Minibinder design against a bacterial MIP18 family-like domain-containing protein

Target sequence: MPPARPKKEEIEMTTTLITKEQIMDALKPIQDPELSIGIVDLGLIYDAKFDESTKKIIVEMTLTSPGCPVGPQLMAAVHTKAAGIPGVSDAEVKLVWTPKWDPKIMASEEAKDQLGIF

Starting binder: GPSYAELVRIYDQFFALAVKENISLQMFDERYEANREWVAAEMAANLDDLEKIYERRRAELEAQQQ

Nothing was tested at the bench: all structures and all effects on binding are model predictions.

1. M27→Y/N35→W, both in the binder's second helix, ranked worse than the starting design. M27 had made no lasting contact, while N35 had rested against the target's P72. The mutant could not be placed reliably on the target. Tryptophan may have been too bulky beside that proline, but the two changes were not tested apart.

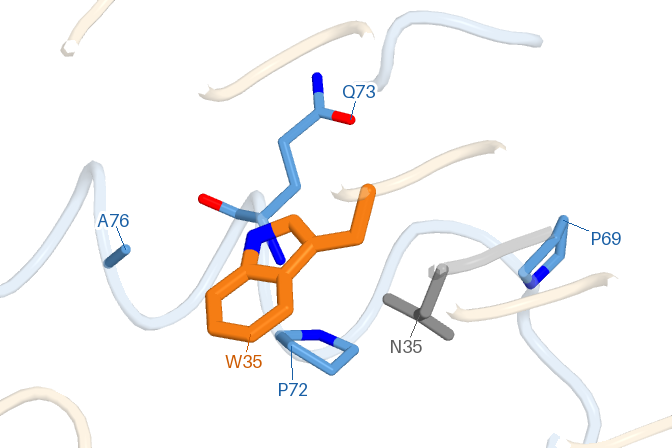
N35→W near target P69, P72, Q73 and A76, with the old side chain in gray, the new one in orange and target residues in blue. Only one of the repeated predictions is pictured each time, with dashes for its possible hydrogen bonds; a bond that most other predictions lack is treated as absent in the text.

2. R31→Y, also in the second helix, underperformed in silico, leaving the starting design as the incumbent. The arginine had lain along the target's loop at P66 and G67, and with tyrosine the binding mode became uncertain. A rigid ring probably followed this loop less easily than a flexible chain.

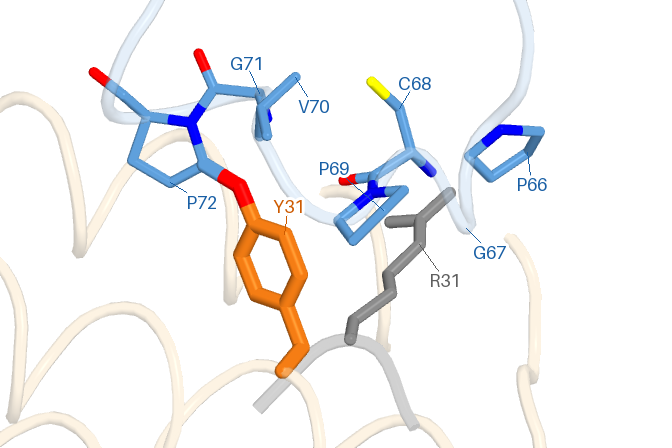
R31→Y beside the target stretch from P66 to P72.

3. With N35→Q alone, predicted affinity increased sharply, and this mutant became the incumbent. Glutamine kept the contact with target P72 and added a hydrogen bond to the backbone of target P69. Its extra methylene seems to have brought the amide within reach of the loop, without the bulk of the tryptophan tried earlier.

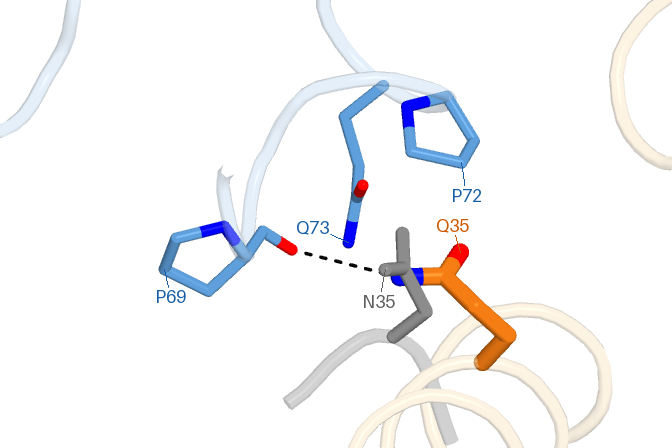
N35→Q with target P69, P72 and Q73.

4. The second-helix pair R31→Q/W38→Y ranked far worse than the incumbent. R31, which by now hydrogen-bonded to the backbone of target G67, gave way to a glutamine that bonded to the C68 backbone instead; both touched P69. Y38 kept the tryptophan's contact with target Q73 and also reached A76. In the first helix, however, binder Q13 lost its packing against target M75 and L95, and binder F14 lost target C68. The pair may have shifted the binder at that helix's expense.

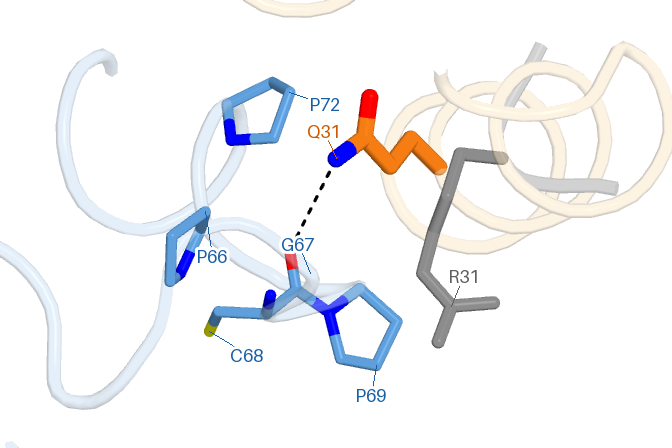
R31→Q among target P66, G67, C68, P69 and P72.

5. Predicted affinity decreased steeply for R31→Q/R57→H. This time Q31 held neither target G67 nor P69, while position 57, in the third helix, was off the interface before and after. Binder M43 picked up target A76, but the first helix loosened: Q13 left target M75, F14 left C68, and E21 lost its hydrogen bond to W97. Neither change was carried forward at this point.

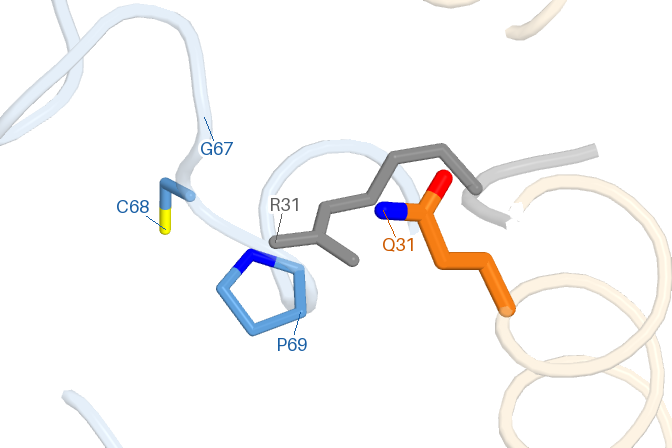
R31→Q facing target G67, C68 and P69.

6. Q13→E, in the first helix, underperformed by a wide margin in silico. The glutamine had nestled against target M75 and L95 and hydrogen-bonded to the strand backbone at V93 and L95; the mutant had no dependable placement. Glutamate has nearly the same shape, but its side chain cannot donate a hydrogen bond and its charge is costly to bury, which likely explains the loss.

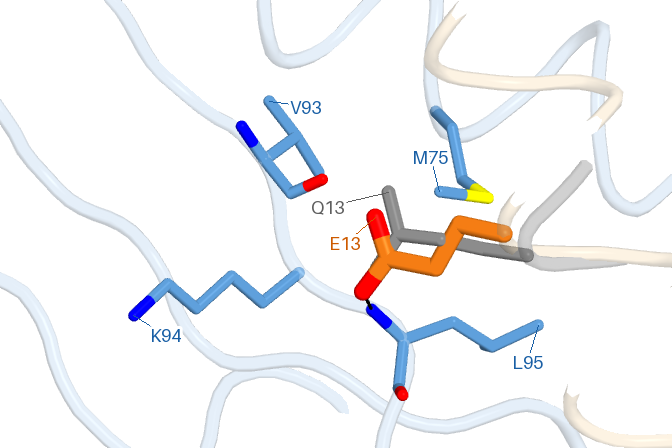
Q13→E with target M75, V93, K94 and L95.

7. A44→P, in the third helix, ranked far worse. Neither side chain made steady contact with the target. Even so, binder F14 lost target G71, E21 lost its hydrogen bond to W97, and R31 moved its backbone bond from G67 to P66. Proline disrupts helical hydrogen bonding, so a distortion of the bundle may have spread to the binding face.

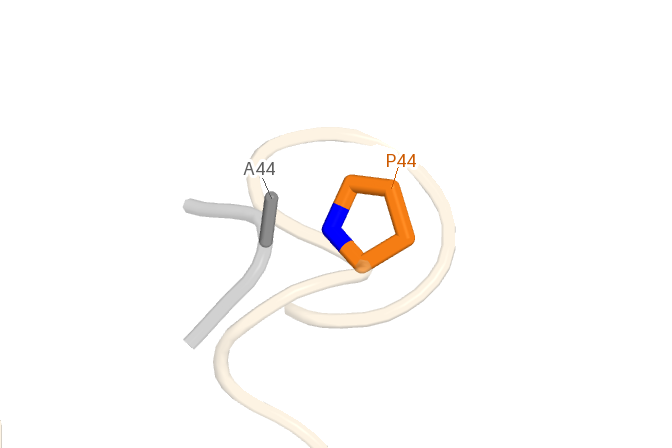
A44→P, with no target residue near enough to draw.

8. Combining I10→W/F14→L in the first helix decreased predicted affinity greatly. I10 had fitted against target P72, M75 and A76, and F14 against L63, C68, G71 and P72, together covering a largely nonpolar patch. The model found no convincing arrangement for the mutant. Crowding at 10, underfilling at 14, or both could have spoiled the fit.

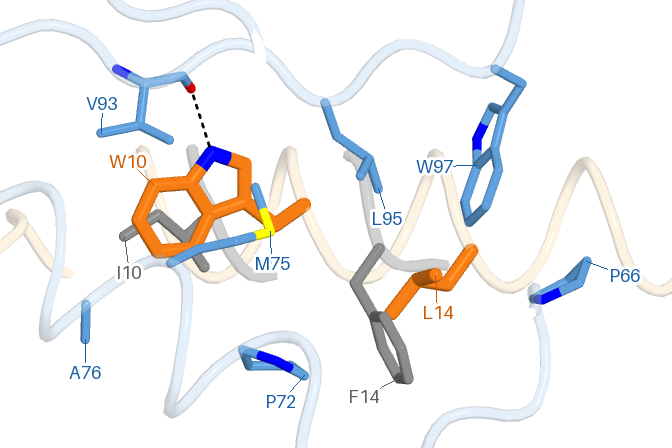
I10→W/F14→L with target P66, P72, M75, A76, V93, L95 and W97.

9. Y11→L/R31→Q outperformed the incumbent in silico and replaced it. In the first helix, leucine touched target P72 as tyrosine had, and Q31 reproduced the arginine's G67 backbone bond and P69 contact. Binder W38 gained target P72 and A76, while F14 lost G71. The smaller L11 may have let the second helix settle closer. Since R31→Q had also appeared in two poorer mutants, its effect seemed to depend on the accompanying change.

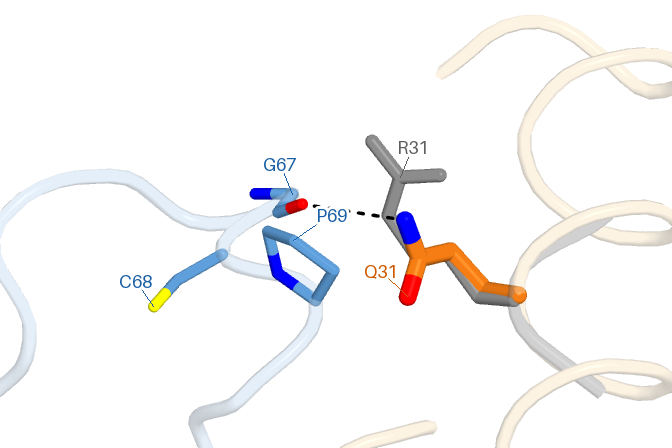
R31→Q alongside target G67, C68 and P69.

10. I23→V, in the loop between the first two helices, left predicted affinity about the same and was not kept. Valine touched target P66, where isoleucine had made no steady contact. That added contact apparently counted for little, and either branched side chain suited the position.

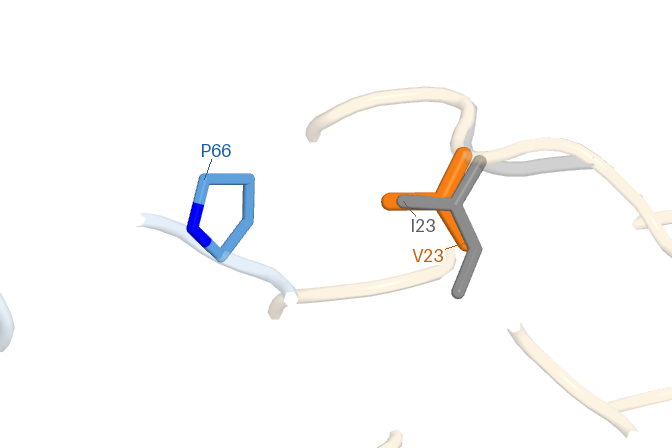
I23→V next to target P66.

11. K20→A/R57→H ranked better and became the incumbent. Neither position, in the first and third helices respectively, engaged the target before or after. Elsewhere, binder E6 gained a hydrogen bond to the backbone of target V93, and Q31 settled against G67. The benefit was presumably indirect, perhaps through reduced positive charge or alanine's preference for helices, and could not be assigned to either change.

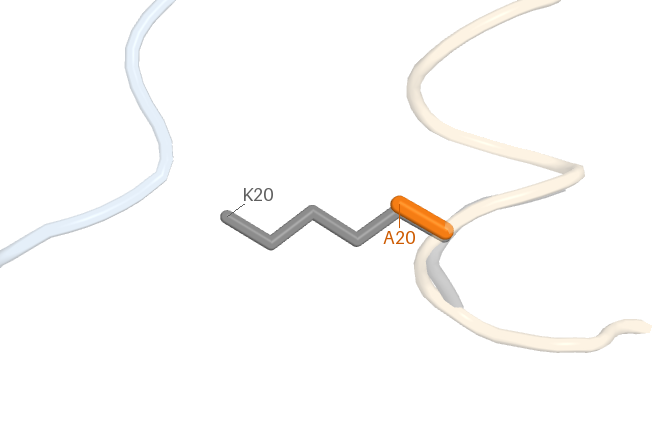
K20→A, with no target residue close enough to appear.

12. A large decrease in predicted affinity followed Q13→E/F14→T. E13 lost the glutamine's bonds to the target strand and only grazed L95. T14 gave up the phenylalanine's contacts with target L63, C68 and P72, merely brushing P66, L95 and W97. Binder A34 gained target P69, but E6 lost H79 and V93, and I10 lost A76. The first helix appeared to have slipped once both its amide and its aromatic anchor were gone.

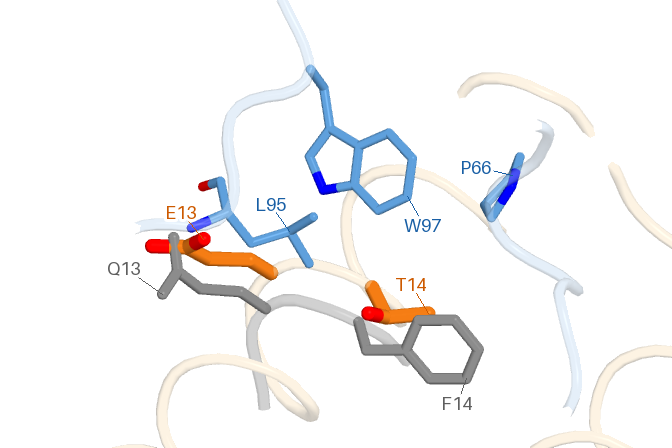
Q13→E/F14→T with target P66, L95 and W97, the old binder being laid onto the new pose.

13. Q13→Y/E21→I underperformed badly in silico. Besides removing Q13's backbone bonds, it replaced the first-helix glutamate that lay against target P66 and W97 and hydrogen-bonded to the latter. No trustworthy complex emerged. Tyrosine, like glutamate, lacks the amide that position 13 seemed to need, and isoleucine has no side-chain acceptor for W97, so either change could have been responsible.

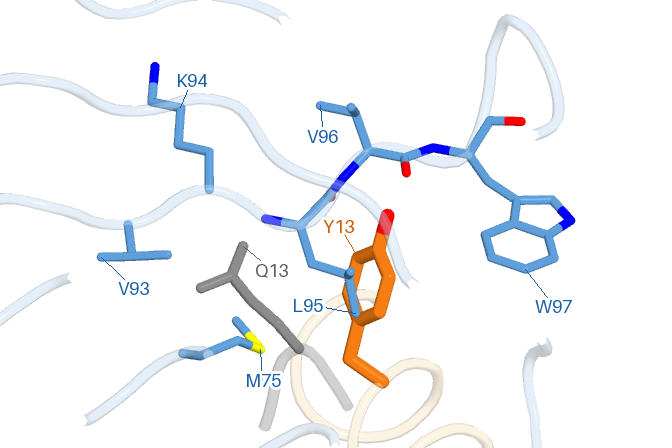
Q13→Y laid onto the earlier design's pose, with target M75 and V93 through W97.

14. Predicted affinity increased with A45→E/N46→A, and both changes were carried forward. These third-helix positions stayed clear of the target, and the only interface difference was that binder Q31 no longer packed against target G67. The contacts did not explain the gain. Alanine favors helices more than asparagine does, so a steadier bundle is one possibility.

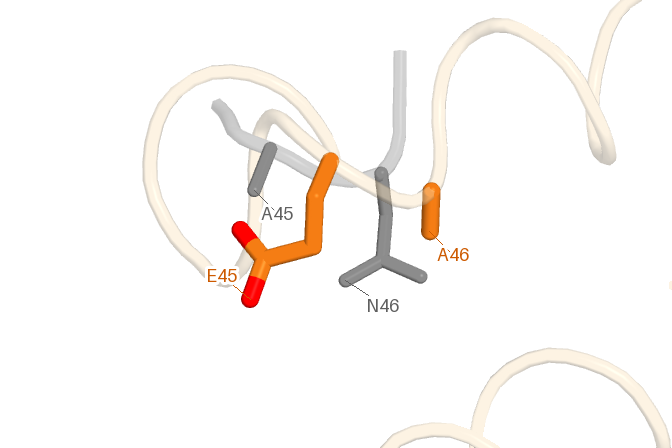
A45→E/N46→A, with no target residue in drawing range.

15. I10→V/E21→D, which shortened two first-helix side chains, ranked far worse. I10 had spanned target P72, M75 and A76, and in the incumbent E21 formed a salt bridge with target K100 as well as its hydrogen bond to W97. The mutant's position on the target was left unresolved. Both changes preserved chemical character, suggesting that reach mattered at one or both sites.

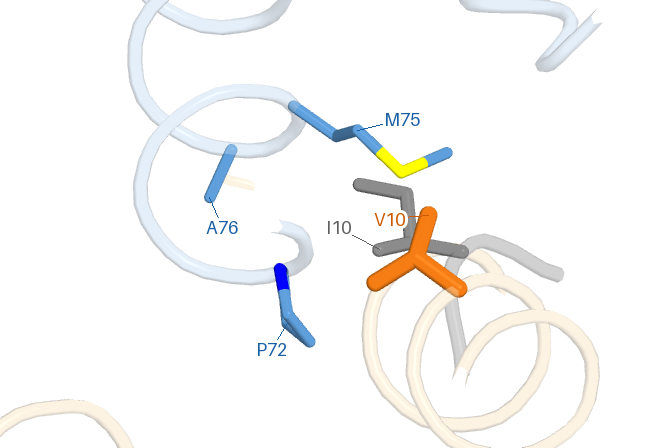
I10→V against target P72, M75 and A76.

16. E6→D/Q31→E fell far below the incumbent in predicted affinity. Near the start of the first helix, E6 had touched target H79 and E92 and bonded to the V93 backbone. The shorter D6 hydrogen-bonded to H79 instead and sat near the like charge of target D90. E31 lay against target G67 and P69 but lost the backbone bond, plausibly because glutamate lacks the donor that arginine and glutamine share. Either change could have been costly.

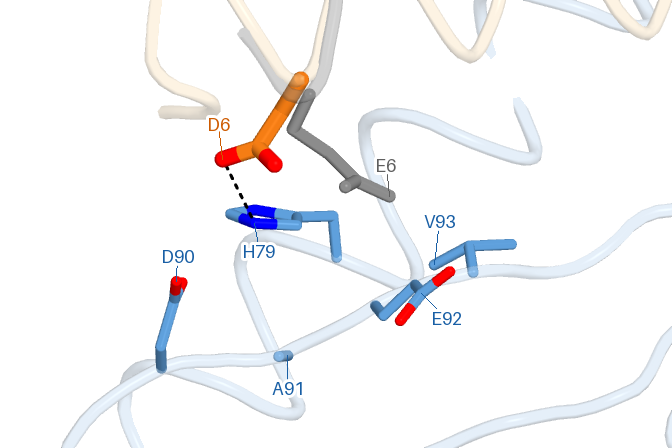
E6→D with target H79 and D90 through V93.

17. On its own, E21→F ranked far worse. The glutamate's hydrogen bond to target W97 and salt bridge to K100 were no longer possible, and the model could not settle on a binding mode. Although target P66 and W97 offer nonpolar surface, this site apparently called for a carboxylate with enough reach, a reading consistent with the isoleucine and aspartate mutants.

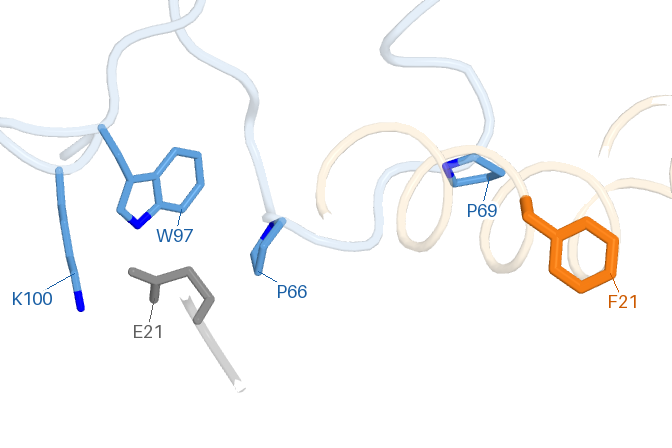
E21→F laid onto the earlier design's pose, with target P66, P69, W97 and K100.

18. R9→P/I23→M heavily underperformed the incumbent in silico. R9, in the first helix, had only skimmed target E92, and proline made no steady contact. I23 had by now come to rest on target P66, whereas methionine just grazed P66 and G67. Binder A20 gained target W97, but E21 lost its bond to that residue, and E6 lost its V93 bond and approached the negative D90. Proline probably disturbed the main binding helix, though methionine may have contributed.

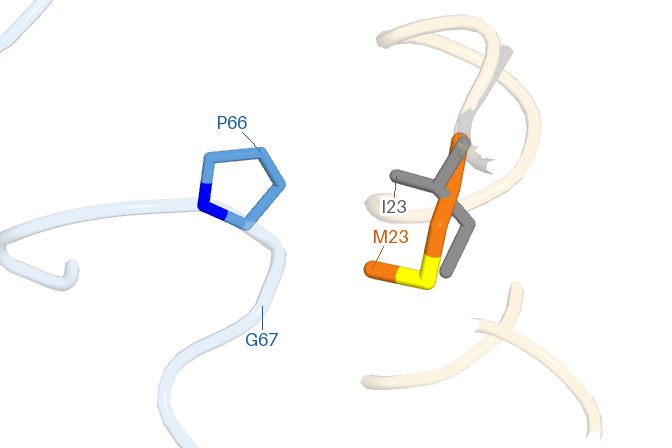
R9→P's partner change, I23→M, beside target P66 and G67.

The best design was mutant 14, which carried Y11→L/K20→A/R31→Q/N35→Q/A45→E/N46→A/R57→H. It ranked far better than the start and had a confidently predicted interface.

Final binder: GPSYAELVRILDQFFALAVAENISLQMFDEQYEAQREWVAAEMAEALDDLEKIYERHRAELEAQQQ

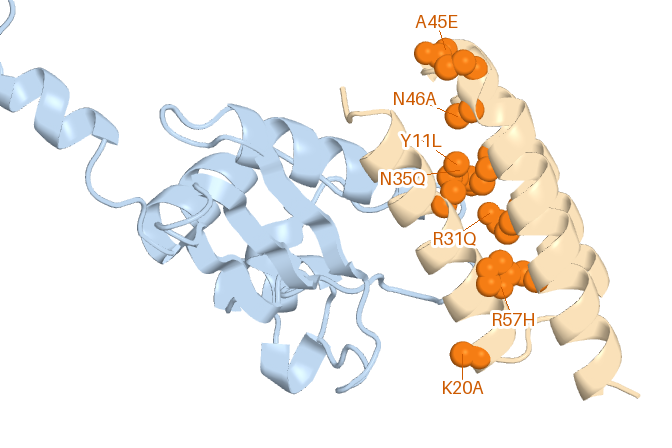
The final complex, with the target in pale blue, the binder in pale orange and side chains that differ from the start as orange spheres.

The predictions favored a first helix with a nonpolar center and well-placed polar side chains. Binder I10 and F14 covered the target patch around L63, P72, M75 and A76, with L11 on P72 and L17 against P66, L95 and W97. Position 13 favored a neutral amide for the target's V93 and L95 backbone, and position 21 a glutamate for W97 and K100. Binder E6 reached the target strand at V93.

On the second helix, the predictions favored side chains able to hydrogen-bond to the target's loop backbone: glutamine at 35 for P69, the clearest single gain, and glutamine or arginine at 31 for G67. Binder W38 covered target P72, Q73 and A76, and loop position 23 accepted isoleucine or valine. The predictions argued against charge at 13, aromatic rings at 21 or 31, and proline within the helices. Resizing 10 or 14, shortening 6 or 21, and placing tryptophan at 35 also fared poorly, although these were tried only alongside other changes.